Trial replacements in an antibody Fv designed against a helix-turn-helix protein

The target was a helix-turn-helix domain-containing protein from Gammaproteobacteria: MSHDSPLPLRLRQARERKGLSQRRLGLNAGLDELSASPRINHYERGRHAPDYSTLSRLAWVLEVPVAFFYAGEDELADWLLLWQEVPQPVRQQTLAELRAHRDEE

Starting Fv, numbered sequentially along each chain: VH: DVQLQESGPGLVKPSQSLSLTCTVTGYSIEGVERWNWIRQFPGNKLEWMGYIFFVGDTYYNPSLKSRISITRDTSKNQFFLQLNSVTTEDTATYYCAIELNGLMYWGQGTLVTVSA VL: DIVLTQSPTIMSVSPGEKVTLTCSASSSEEPTRRYWYQQKPGSSPKVWIYSVSFPASGVPARFSGSGSGTSYSLTISSMEAEDAASYFCLQKTFQGETFGGGTKLELK

Here is the predicted structure of the unmutated complex.
């Protein structure tokens, strides 16, 4: 395929940003005590992908949008983290500016 | 602007069930992560009662686990509290609250009195 | 289960004084989101500080948050009359939420 999923990298990045071990992350996301560490390790090594429900729980614990896990570019990943912190009026103004720029083309 | 409004009976008799509705208006709620019920007792102590996560899972305060049910109807932007077997100790102001973009938005609260 | 202890329960402060409100958690190993809420009489609680140290929109610059481990605090660099309110800490986990007992901040 023309691409590998960025999810393993992004999951590890988000976990390390929060200072969490793989075990602690899994426990906080509601994974069973015996499976928490090995499941997170498998996700970060690219052996298995979490389903959407599990990924959504991981995203909540890690304080990132689910889309962050699929950002192939570091700049997009950073944009997504910043975007979730931006108040709605600023988001709307930013979208309007981007649309206006596109329409000038 | 997101707005939340609690509705339901203000007076409930002991041993009956308390039922409240929260209606969310004014903004698209596509990004809502959690739909919460929180209550505030006389004397101002706050207690988180429970929430529904956006994928449908429910989580309840262990002190209420046997008596509480939270449900939602996303097509109407509503969610509901049912608290069974109430006593006078359940007299409180009940708030609904949603988590949206990492922030919690609260309703104005509704006083529910449990009295014979 | 996590218990959040707030001290002091009531604090009376003169205008211009520095105020520090403290919230202590019974466990330091719970990976959690930590918040402060302000509540004035007749109103619902409003988020004041989120993620330990970030003031919410519209919060005056005199408010700040800090802390790590089992302890975190809300600081007002110079007390003003409009800051008189009840302040609650909140700790969130995926499984639930816990409020502190509150500190009522009064102006002398």

All structures, and all gains or losses in rank, were computed rather than measured.

The first trial changed VH E to Y at position 33, a CDR-H1 residue that grazed target W60. The variant ranked worse, leaving the starting design as the incumbent. No reliable pose emerged, although the bulkier ring may have been hard to accommodate beside W60.

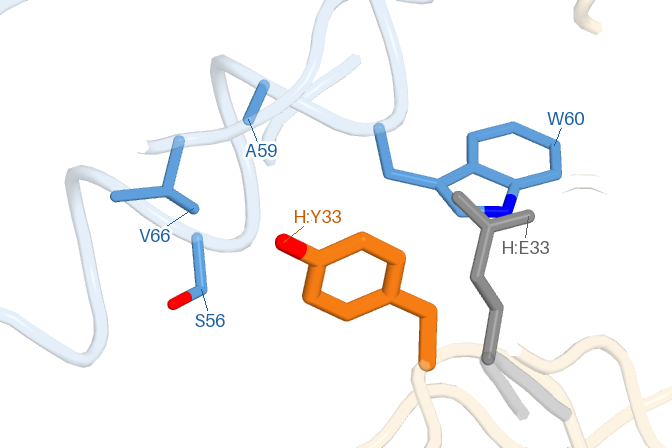
VH E (gray) to Y (orange) at position 33, with target S56, A59, W60 and V66 (blue). In every panel, a dashed line is a polar contact in that particular model; a bond that most other predictions lack is treated as absent in the text.

Trial 2 changed VL F to P at position 94 in CDR-L3, where the phenylalanine lay against target R57 and W60. It ranked lower and was discarded. The binding arrangement was uncertain; proline probably removed packing surface and constrained the loop.

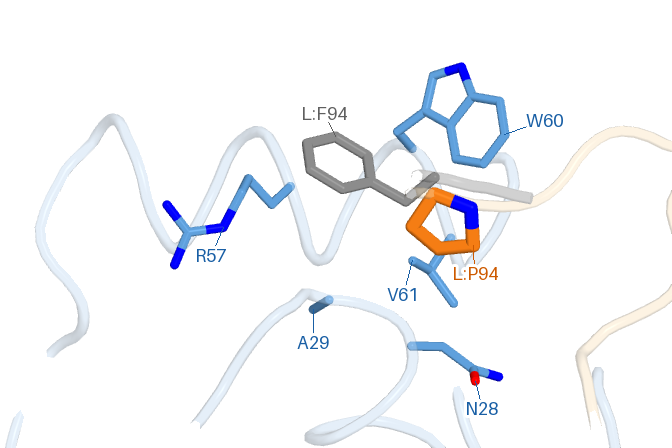
VL F to P at position 94, overlaid on the earlier pose with target R57 and W60.

In trial 3, the replacement was VL E to K at position 30, a CDR-L1 site in slight contact with target R24. The incumbent ranked higher and stayed. The variant could not be placed confidently, but a positive charge near arginine may have been repelled.

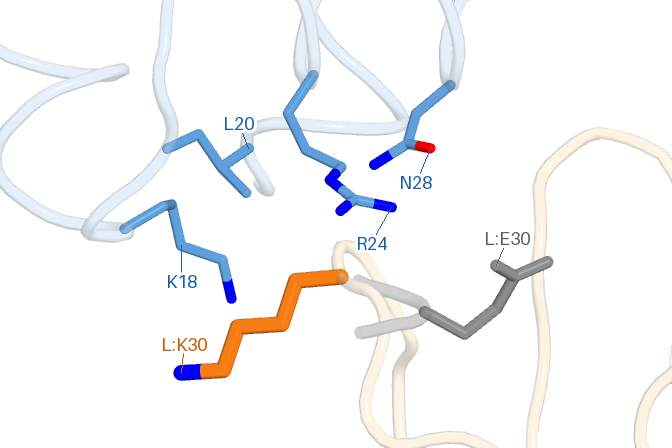
VL E to K at position 30, overlaid on the earlier pose with target L20, R24 and N28.

Trial 4 introduced VH F to P at position 54 in CDR-H2, replacing a ring that rested on target Y52 and S56. This ranked worse and was dropped. With no dependable pose, lost aromatic packing and backbone strain were only possible explanations.

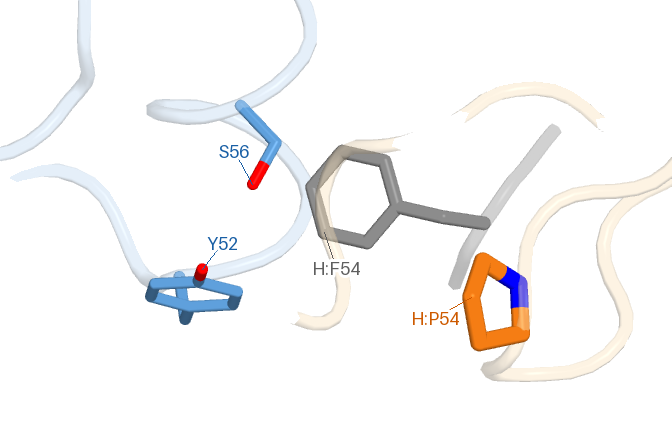
VH F to P at position 54, with target Y52 and S56.

Trial 5 changed VL S to L at position 51 in CDR-L2, where serine brushed target E63. The variant ranked lower and was set aside. Its placement was unresolved, though a larger nonpolar group might have suited the neighboring carboxylate poorly.

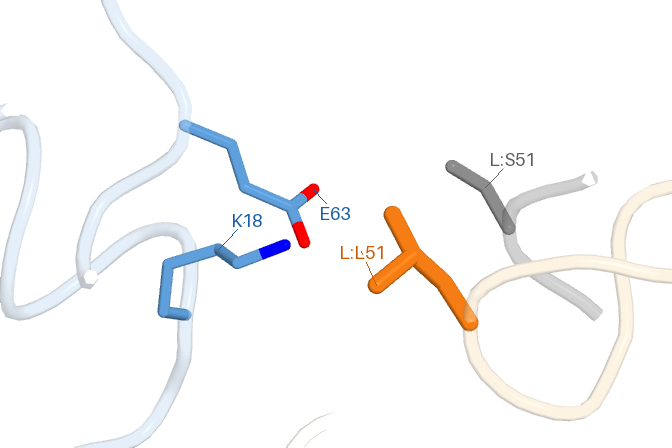
VL S to L at position 51, with target K18 and E63.

Trial 6 combined VH F to N at position 53, VH D to E at position 57 and VL F to Y at position 94. In CDR-H2, F53 had covered target S56, R57 and W60, while D57 just reached target S53 and R57. VL F94 had contacted target R57 and W60. The combination ranked worse and was not kept. It gave no trustworthy pose, and although losing the VH F53 ring was a plausible cost, no replacement was isolated.

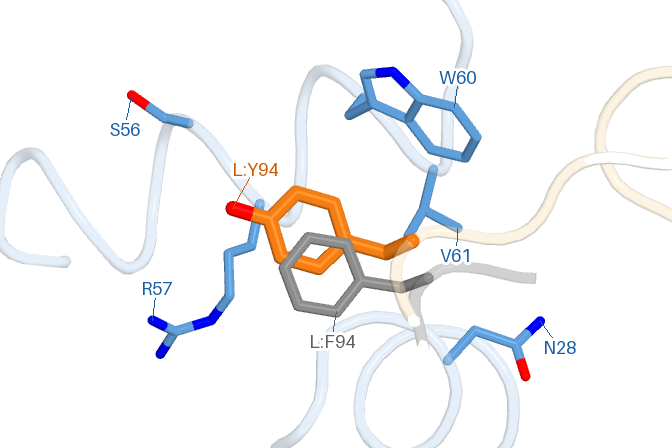
VL F to Y at position 94, with target R57, W60 and V61.

Trial 7 paired VH D to E at position 57 with VL F to I at position 94. The aspartate had lightly touched target S53 and R57, and the phenylalanine had leaned on target R57 and W60. This design ranked far better and became the incumbent. VH E57 formed a hydrogen bond to target S53 and a salt bridge with R57. VL I94 packed against target A29, R57 and W60, while VL P31 lost its packing on target N28. Glutamate's extra reach and isoleucine's compact hydrophobic shape may both have helped, but their contributions could not be separated.

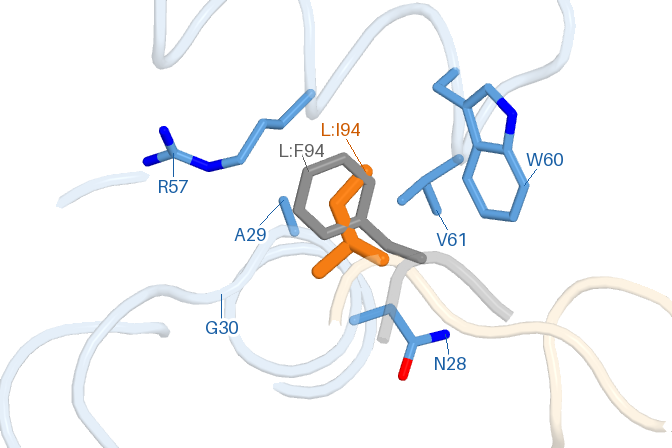
VL F to I at position 94, with target A29, R57 and W60.

Trial 8 combined VH G to K at position 102 in CDR-H3 with two CDR-L1 replacements, VL E to D at position 30 and VL T to L at position 32. The glycine had no persistent target contact, the glutamate skimmed target L20, R24 and N28, and the threonine sat against target N28, W60 and V61. The variant ranked higher, and all three were carried forward. VH K102 formed salt bridges with target E63 and E85, VL D30 made no lasting contact, and VL L32 packed against target N28 and V61. The new charge pairing offered a likely explanation, though it was not tested alone.

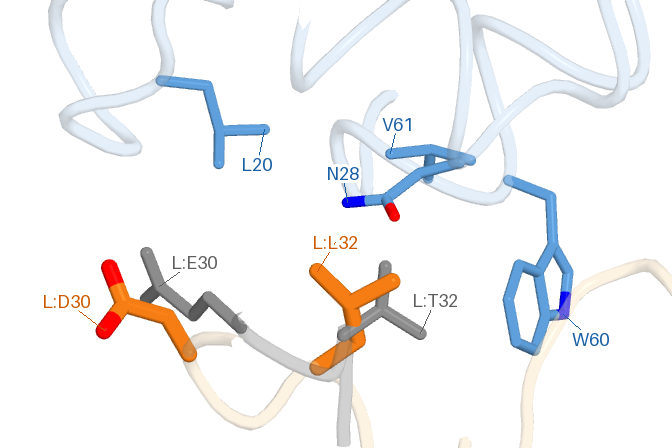
VL T to L at position 32 and E to D at position 30, with target L20, N28, W60 and V61.

Trial 9 changed VH Y to V at position 59 in CDR-H2 and VH E to F at position 99 in CDR-H3. The tyrosine had grazed target R57, and the glutamate had hydrogen-bonded to target W60. Ranking far worse, the pair was rejected. No pose was well defined. Phenylalanine could not have preserved that hydrogen bond, but either replacement might have been responsible.

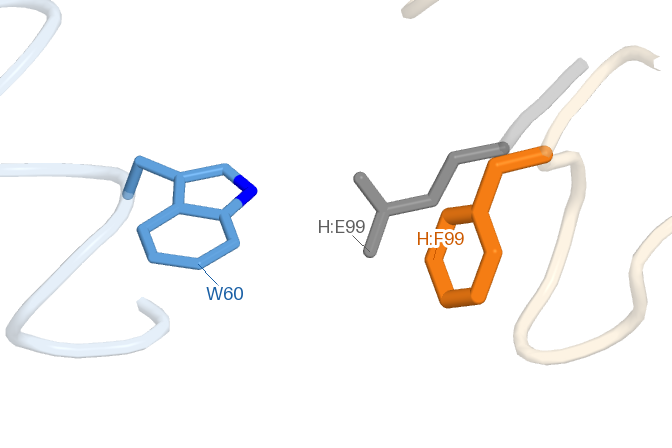
VH E to F at position 99, overlaid on the earlier pose with target W60.

Trial 10 tested VH F to W at position 53, whose ring lay across target S56, R57 and W60. It ranked lower, so phenylalanine stayed. Tryptophan met the same residues, and VH F54 gained packing against target Y52, so the contacts did not explain the decline.

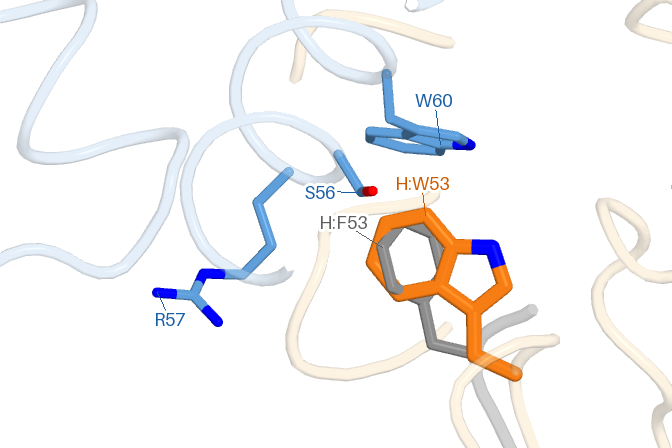
VH F to W at position 53, with target S56, R57 and W60.

Trial 11 changed VH N to F at position 101, a CDR-H3 residue in marginal contact with target R91 in the incumbent. The variant ranked better and was adopted. VH F101 packed against target E63, Q84 and E85, while VH K102 lost its salt bridge to E85. The ring's broader contact surface apparently outweighed that loss.

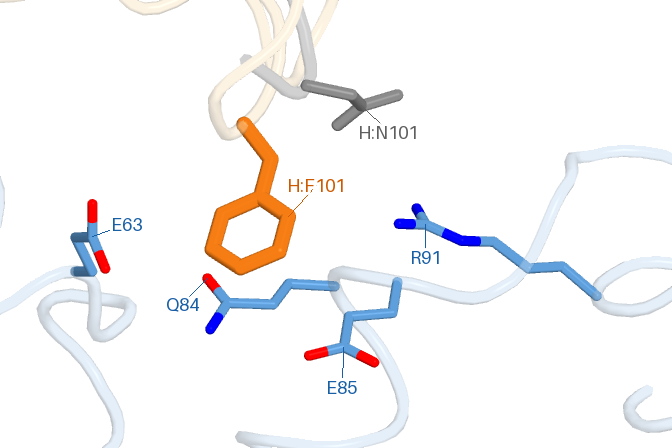
VH N to F at position 101, with target E63, Q84, E85 and R91.

Trial 12 made two CDR-L3 replacements, VL K to R at position 92 and VL I to P at position 94. Both old residues had rested on target W60, and the isoleucine also on R57. The result ranked far lower and was discarded. Its pose was indeterminate. Proline had already fared poorly here in trial 2, but the arginine's share remained unknown.

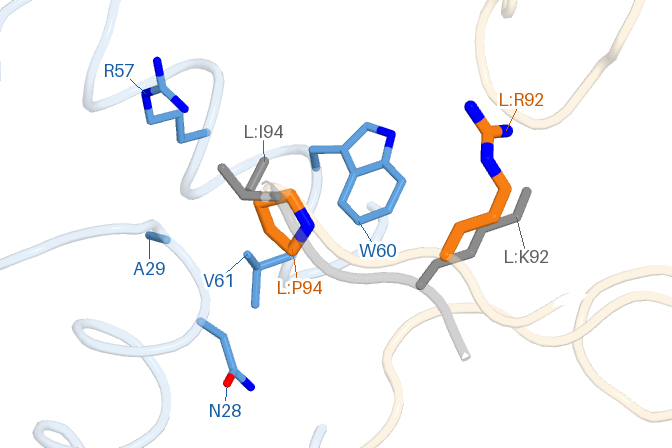
VL I to P at position 94 and K to R at position 92, with target R57 and W60.

In trial 13, the replacement was VH V to S at position 55 in CDR-H2, where valine contacted target Y52. This ranked higher and became the incumbent. Serine kept that contact, while VH E57 lost its hydrogen bond to target S53. The contacts left the gain unexplained, although a small polar side chain may have been easier to solvate.

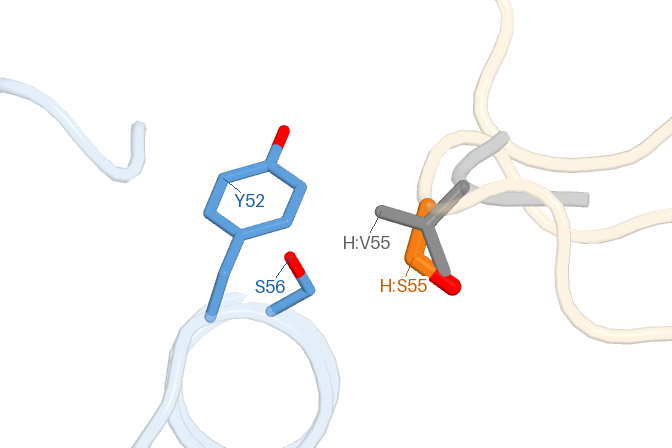
VH V to S at position 55, with target Y52 and S56.

Trial 14 changed VL I to K at position 94, where isoleucine lay against target R57 and W60. The variant ranked far worse, and isoleucine was retained. No convincing pose was obtained; lysine would probably have weakened hydrophobic packing and brought a like charge near target R57.

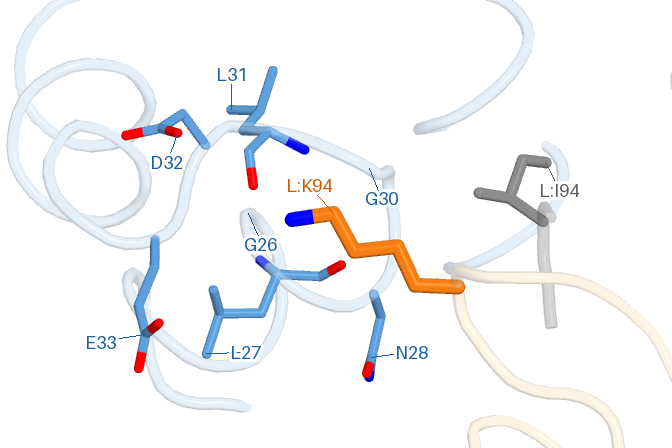
VL I to K at position 94, overlaid on the earlier pose with target N28, G30 and L31.

Trial 15 tested VH R to H at position 34 in CDR-H1, where arginine packed against target W60. It ranked far lower and was not adopted. Histidine only grazed W60, and VL L32 lost its packing on target W60 and V61, although VH E57 regained its hydrogen bond to target S53. The shorter side chain may have loosened the fit of both chains around the tryptophan.

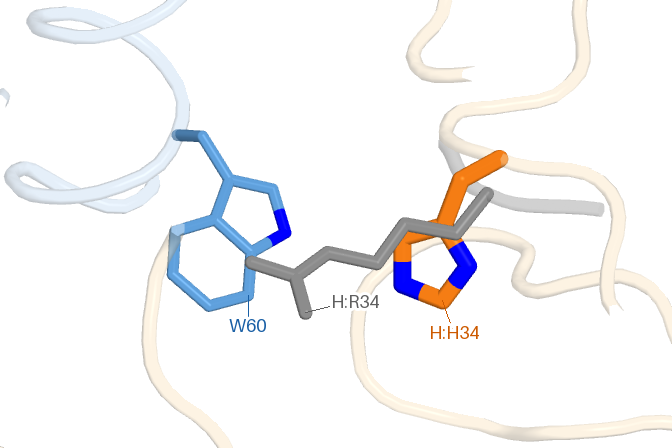
VH R to H at position 34, with target W60.

The best design overall came from trial 13. It carried VH S55, E57, F101 and K102 with VL D30, L32 and I94, had a confidently predicted interface, and ranked far better than the start.

Final Fv: VH: DVQLQESGPGLVKPSQSLSLTCTVTGYSIEGVERWNWIRQFPGNKLEWMGYIFFSGETYYNPSLKSRISITRDTSKNQFFLQLNSVTTEDTATYYCAIELFKLMYWGQGTLVTVSA VL: DIVLTQSPTIMSVSPGEKVTLTCSASSSEDPLRRYWYQQKPGSSPKVWIYSVSFPASGVPARFSGSGSGTSYSLTISSMEAEDAASYFCLQKTIQGETFGGGTKLELK

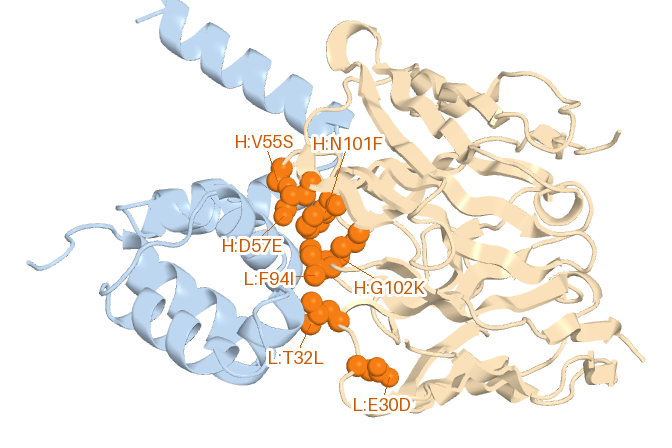
The final complex, with the target pale blue, the binder pale orange and side chains differing from the start as orange spheres.

The predictions favored a binder that surrounded target W60, with packing from VH E33, R34 and F53 and VL L32, R33, K92 and I94, and a hydrogen bond from VH E99. Within this cluster, arginine was preferred to histidine at VH 34 and phenylalanine to tryptophan at VH 53, while the best design had aliphatic side chains at VL 32 and 94. Complementary charges flanked it: VH E57 paired with target R57, and VH K102 and VL R33 with target E63. The predictions also favored aromatic rings at VH 54, against target S56 and V66, and at VH 101, against target Q84 and E85, with a small polar residue at VH 55 beside target Y52. They disfavored proline at VH 54 or VL 94, lysine at VL 30 or 94 near the target's arginines, and the bulkier tyrosine at VH 33 or leucine at VL 51.